# Designing a minibinder against an F5/8 type C domain-containing protein

The target was an F5/8 type C domain-containing protein from Terriglobia.

Target sequence: MAPAFLLPESTAREGGQGPEFRLDAHTRQPLLLTLGINRILEQESLEVSVWGSCDGKEWRPLVAFPPKSYCGKYHLTLDLARHSDVAMLRAQWTMSRWDQDRPQPLFGFYVYAEELQLHVAGAA

Starting binder: GKSMKERVKEFYNHMSKKTKGNEPDLMDAVAEFLLHVLKNESKEKAEEAAEAFSELLTKDEIKELKKQAEEQDEDYKEVVDIIEKLLQ

All structures and binding outcomes here were computed, not measured.

## Round 1: lysine 2 to tyrosine, threonine 19 to leucine, phenylalanine 33 to lysine

The binder's loop residue Lys2 grazed the target's Gln43. Thr19, in helix 1, rested on target Pro67, and Phe33, in helix 2, on target Tyr70. Predicted binding after these swaps was far worse than that of the starting design, which remained the incumbent. No reliable pose emerged. Replacing an aromatic contact with a charge may have hurt, but no swap was isolated.

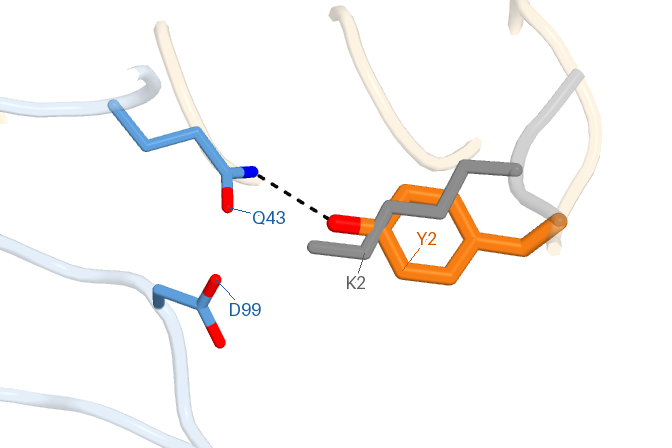
Lysine 2 to tyrosine near target Gln43 and Asp99, with the old side chain gray, the new one orange and target residues blue. These views use one predicted model apiece and draw its polar contacts as dashes; only those that persist from model to model count as bonds in the text.

## Round 2: histidine 14 to asparagine, glutamate 32 to lysine, histidine 36 to asparagine

In binder helix 1, His14 hydrogen-bonded to target Ser45 and packed against Ser96 and Trp98. In helix 2, Glu32 formed a salt bridge with target Lys68, and His36 leaned on Tyr70. The variant was predicted to bind far worse and was dropped. Its placement was uncertain, perhaps because Lys32 would repel target Lys68 and both histidine rings were gone.

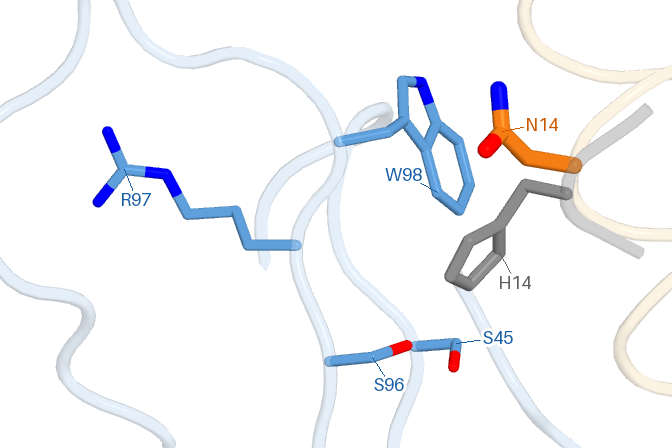
Histidine 14 to asparagine, with target Ser45, Ser96 and Trp98.

## Round 3: lysine 2 to methionine

The binder's Lys2 only brushed target Gln43. In the modelled complex, the variant bound far more favorably and became the incumbent. Met2 touched Gln43 just as lightly, so the contacts did not explain the gain.

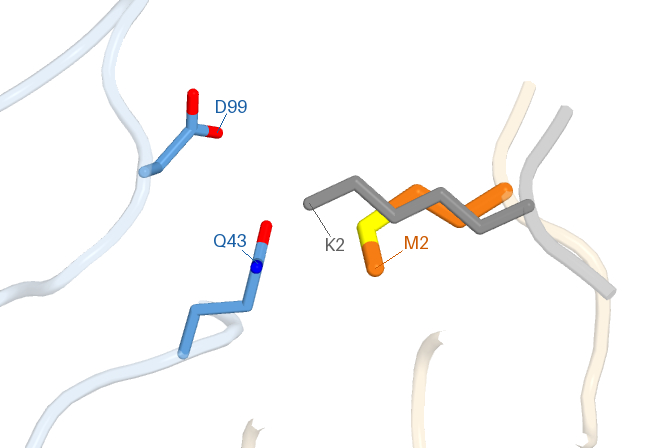
Lysine 2 to methionine, near target Gln43 and Asp99.

## Round 4: histidine 14 to threonine, phenylalanine 33 to leucine, histidine 36 to valine

The binder's His14 met target Ser45 and Trp98, while Phe33 and His36 lay against target Tyr70. Together, the swaps were a large setback for predicted binding and were discarded. The variant had no convincing pose, possibly because smaller side chains could not replace flat rings against the target's aromatics.

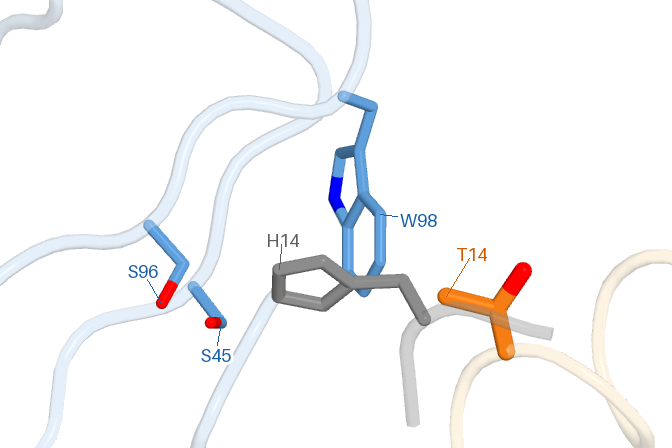
Histidine 14 to threonine, with target Ser45, Ser96 and Trp98.

## Round 5: aspartate 25 to tryptophan, aspartate 28 to isoleucine, glutamine 72 to methionine

In binder helix 2, Asp25 touched target Pro66 and Asp28 formed a salt bridge with target Lys68. The binder's loop residue Gln72 had no steady partner. Predicted binding was better than the incumbent's, and all three swaps were kept.

Trp25 spread across target Ala64, Phe65, Pro66 and Pro67, and Ile28 settled on Pro66. Met72 made no lasting contact, while His14 regained packing on target Ser96. Covering this nonpolar patch probably outweighed the lost salt bridge, though the swaps were tested only together.

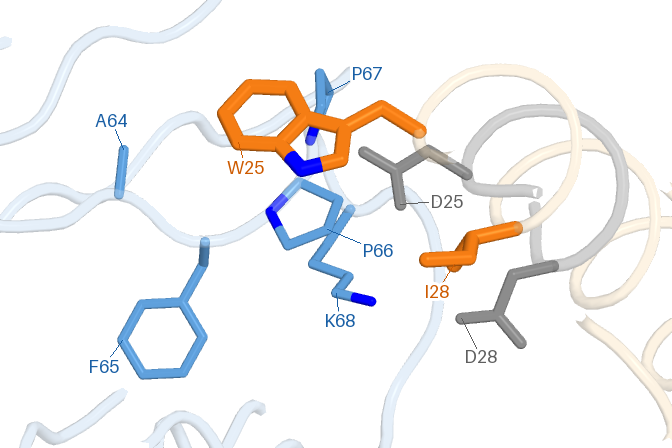
Aspartate 25 to tryptophan and aspartate 28 to isoleucine, with target Ala64 through Lys68.

## Round 6: phenylalanine 11 to methionine, lysine 18 to histidine, glutamate 32 to valine

In binder helix 1, Phe11 packed against target Tyr70 and Trp98. Lys18 formed a salt bridge with target Glu47, lay on Pro67 and hydrogen-bonded to Ser96. Glu32 paired with target Lys68. The variant was computed to bind far worse and was rejected. It could not be placed confidently, plausibly because both charge pairs and an aromatic contact were removed at once.

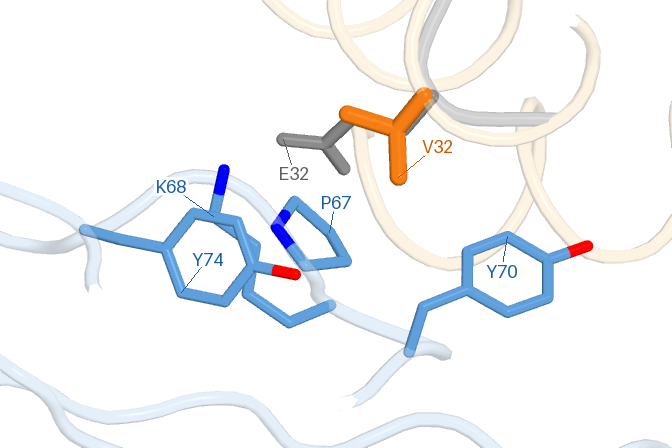
Glutamate 32 to valine, laid onto the earlier pose near target Lys68 and Tyr70.

## Round 7: glutamate 10 to alanine, phenylalanine 11 to leucine, histidine 36 to phenylalanine

The binder's Glu10, in helix 1, skimmed target Gln43 and Trp98. Phe11 met target Tyr70 and Trp98, and His36 met Tyr70. In the model, the variant bound less favorably, so the incumbent stood. Ala10 grazed only Trp98, and Phe36 still packed on Tyr70. Leu11 kept Trp98 but lost Tyr70, suggesting it was too small to span both rings.

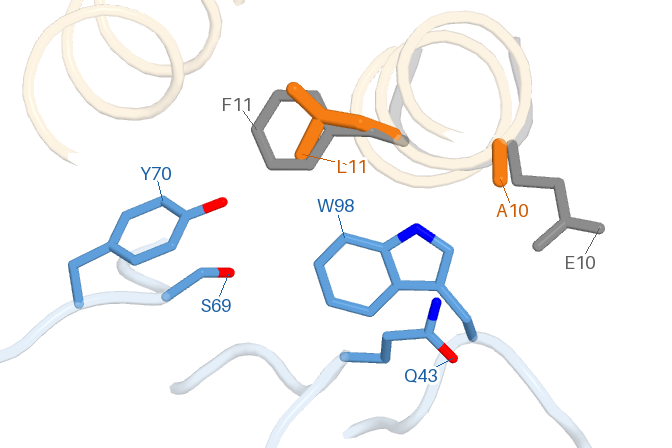
Phenylalanine 11 to leucine and glutamate 10 to alanine, with target Gln43, Tyr70 and Trp98.

## Round 8: phenylalanine 11 to tyrosine, histidine 14 to phenylalanine, lysine 18 to glutamate

The binder's Phe11 bridged target Tyr70 and Trp98, His14 hydrogen-bonded to target Ser45, and Lys18 paired with target Glu47. The swaps were a predicted setback and were not kept.

Tyr11 preserved its packing, and Glu32 gained contact with target Tyr74. Phe14 lay against target Ser45, Ser96, Arg97 and Trp98 but could not hydrogen-bond. Glu18 hydrogen-bonded to both serines, yet brought a negative charge close to Glu47. That repulsion probably contributed.

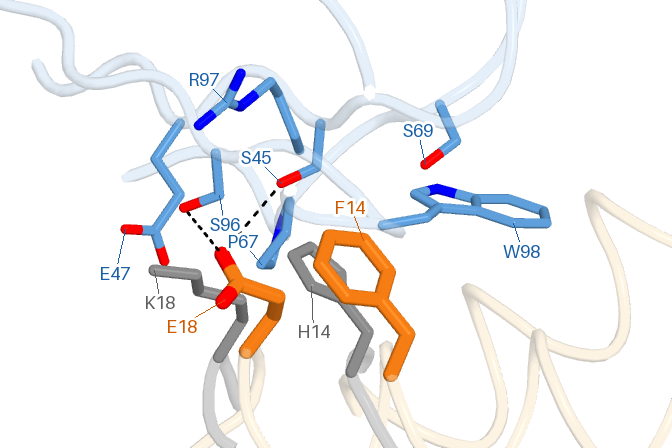
Histidine 14 to phenylalanine and lysine 18 to glutamate, with target Ser45, Glu47, Ser96 and Trp98.

## Round 9: methionine 2 to leucine

The binder's Met2 lightly touched target Gln43. Predicted binding after the swap was on par with that of the incumbent, which stayed. Leu2 made the same faint contact, consistent with a peripheral position.

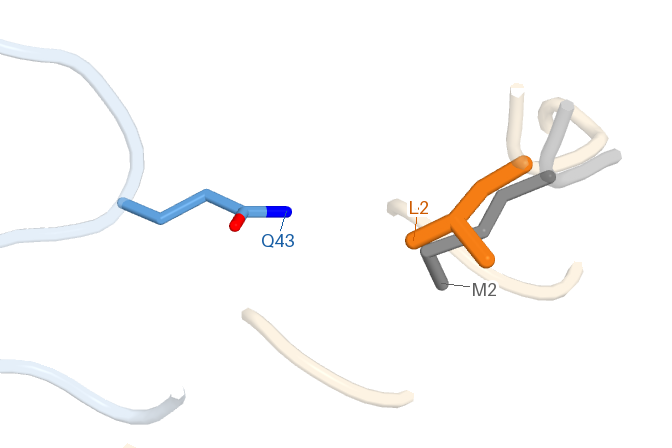
Methionine 2 to leucine, beside target Gln43.

## Round 10: methionine 2 to lysine, glutamate 23 to valine, glutamate 74 to aspartate

The binder's Met2 grazed target Gln43, while Glu23 in helix 2 and Glu74 in helix 5 had no steady target contact. The variant was predicted to bind better and became the incumbent.

Lys2 also grazed Gln43, and neither Val23 nor Asp74 engaged the target. His14 traded packing on target Ser96 for a hydrogen bond. The swapped residues' contacts did not explain the gain, and lysine's return showed that methionine was not required.

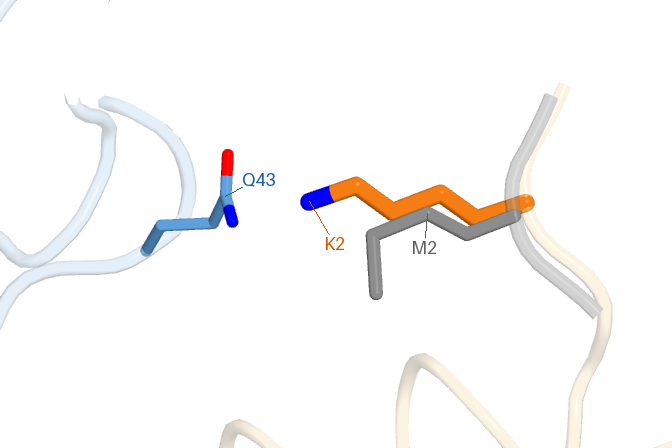
Methionine 2 to lysine, beside target Gln43.

## Round 11: histidine 14 to phenylalanine, glutamate 32 to lysine, histidine 36 to valine

The binder's His14 hydrogen-bonded to target Ser45 and Ser96, Glu32 paired with target Lys68, and His36 touched target Tyr70. In the model, the variant bound far less favorably and was dropped. No dependable pose appeared. Since Phe14 had allowed one in round 8, suspicion fell on the helix 2 swaps, especially the charge reversal.

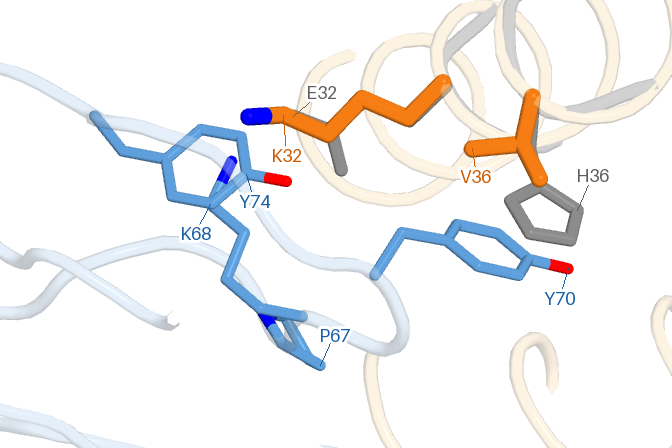
Glutamate 32 to lysine and histidine 36 to valine, laid onto the earlier pose near target Lys68 and Tyr70.

## Round 12: glutamate 10 to phenylalanine, methionine 15 to aspartate, glutamate 32 to serine

The binder's Glu10 now hydrogen-bonded to target Gln43. Met15, in helix 1, rested on target Pro67, and Glu32 paired with Lys68. The swaps were a large predicted setback and were discarded. The pose became uncertain. Both lost polar contacts may have mattered, as might a charge placed against proline's nonpolar ring.

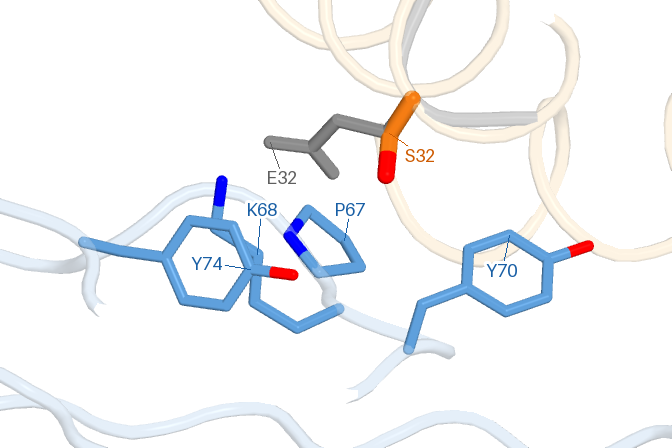
Glutamate 32 to serine, laid onto the earlier pose near target Pro67 and Lys68.

## Round 13: lysine 18 to tyrosine

The binder's Lys18 linked target Glu47, Pro67 and Ser96. Predicted binding after the swap was worse than the incumbent's, so lysine stayed.

Tyr18 packed against Glu47 and Ser96 and kept the Ser96 hydrogen bond, but lost the salt bridge and Pro67. The binder's Glu10 and His14 also lost their hydrogen bonds to target Gln43 and Ser96, respectively. This site apparently preferred a flexible, positive side chain.

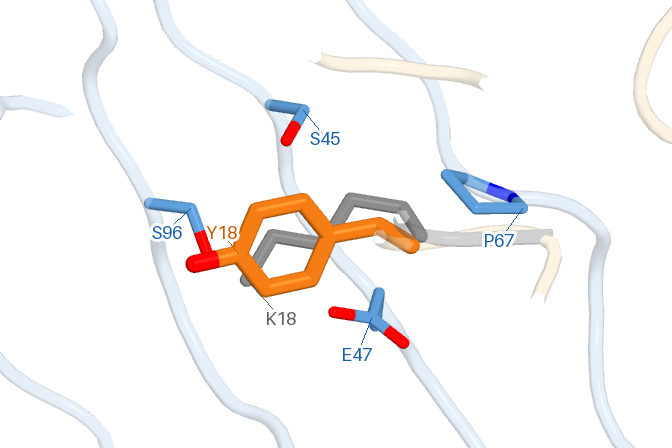
Lysine 18 to tyrosine, with target Glu47, Pro67 and Ser96.

## Round 14: histidine 14 to phenylalanine, glutamate 32 to tyrosine, histidine 36 to glutamine

The binder's His14 engaged target Ser45, Ser96 and Trp98, while Glu32 met target Lys68 and His36 met Tyr70. The variant was expected to bind far worse and was rejected. Again, removing Glu32 coincided with an unreliable pose, although the other swaps could have contributed.

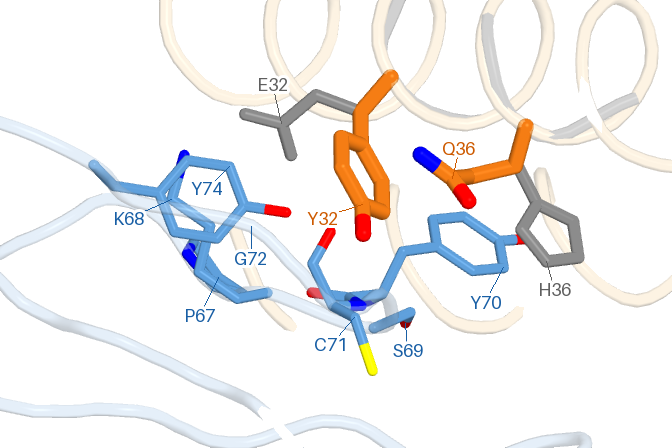
Glutamate 32 to tyrosine and histidine 36 to glutamine, laid onto the earlier pose near target Lys68, Tyr70 and Tyr74.

## Round 15: glutamate 10 to tryptophan, phenylalanine 33 to glycine, histidine 36 to valine

The binder's Glu10 hydrogen-bonded to target Gln43, and Phe33 and His36 packed against target Tyr70. In the model, the variant bound far less favorably and was dropped. Trp10 lay on target Trp98 without the Gln43 bond. Val36 still met Tyr70, but Gly33 hardly reached it. Glycine probably both uncovered Tyr70 and destabilized helix 2.

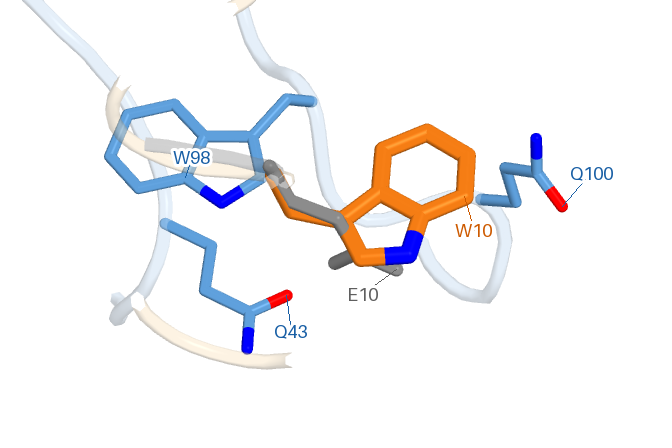
Glutamate 10 to tryptophan, with target Gln43, Trp98 and Gln100.

## Round 16: glutamate 32 to leucine

The binder's Glu32 lay along target Lys68 and formed a salt bridge with it. The swap was a large setback for predicted binding and was rejected. This change alone left no trustworthy pose. Leucine offered packing but no charge, suggesting that the salt bridge was central, as every earlier replacement of Glu32 had hinted.

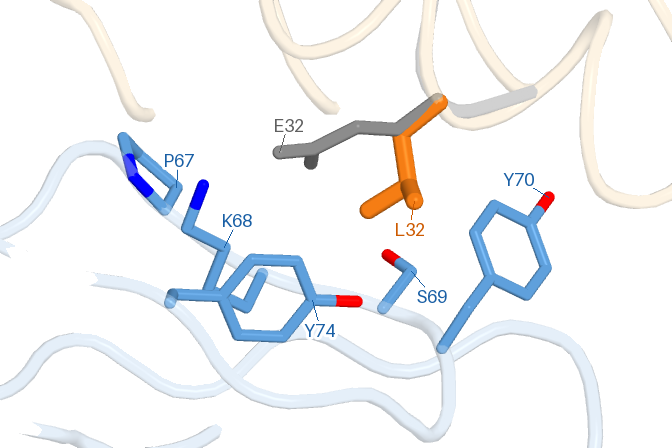
Glutamate 32 to leucine, laid onto the earlier pose near target Lys68 and Tyr70.

## The final design

The round 10 design was best overall, with a confidently modelled interface and far better predicted binding than the start. It carried Val23, Trp25, Ile28, Met72 and Asp74, with Lys2 restored.

Final binder: GKSMKERVKEFYNHMSKKTKGNVPWLMIAVAEFLLHVLKNESKEKAEEAAEAFSELLTKDEIKELKKQAEEMDDDYKEVVDIIEKLLQ

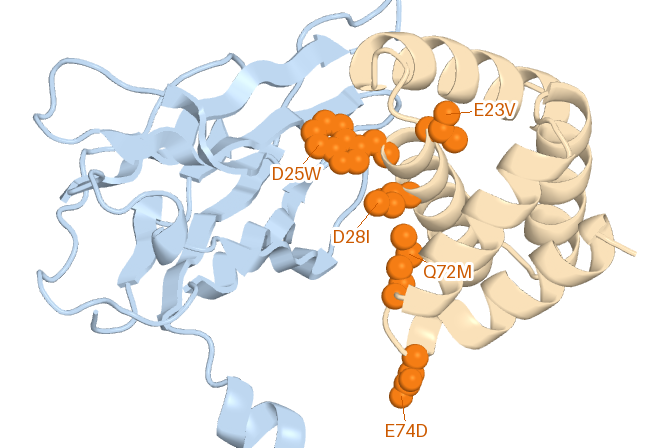
The final complex, with the target pale blue, the binder pale orange and side chains that differ from the start as orange spheres.

## What this target wants

The predictions favored complementary charges: binder Glu32 opposite target Lys68, and binder Lys18 opposite target Glu47. Single swaps supported both most directly.

Combined swaps suggested the rest. The target's Ala64 to Pro67 stretch suited bulky nonpolar groups at binder positions 25 and 28, with Met15 and Thr19 also covering Pro67. Target Tyr70 suited rings at binder positions 11, 33 and 36, with Phe11 also reaching Trp98. Binder His14 combined packing on Trp98 with hydrogen bonds to target Ser45 and Ser96, while Glu10 bonded to target Gln43.

The predictions disfavored removing or reversing the charges at binder positions 18 and 32, shrinking the rings around target Tyr70, and giving up hydrogen bonding at binder position 14.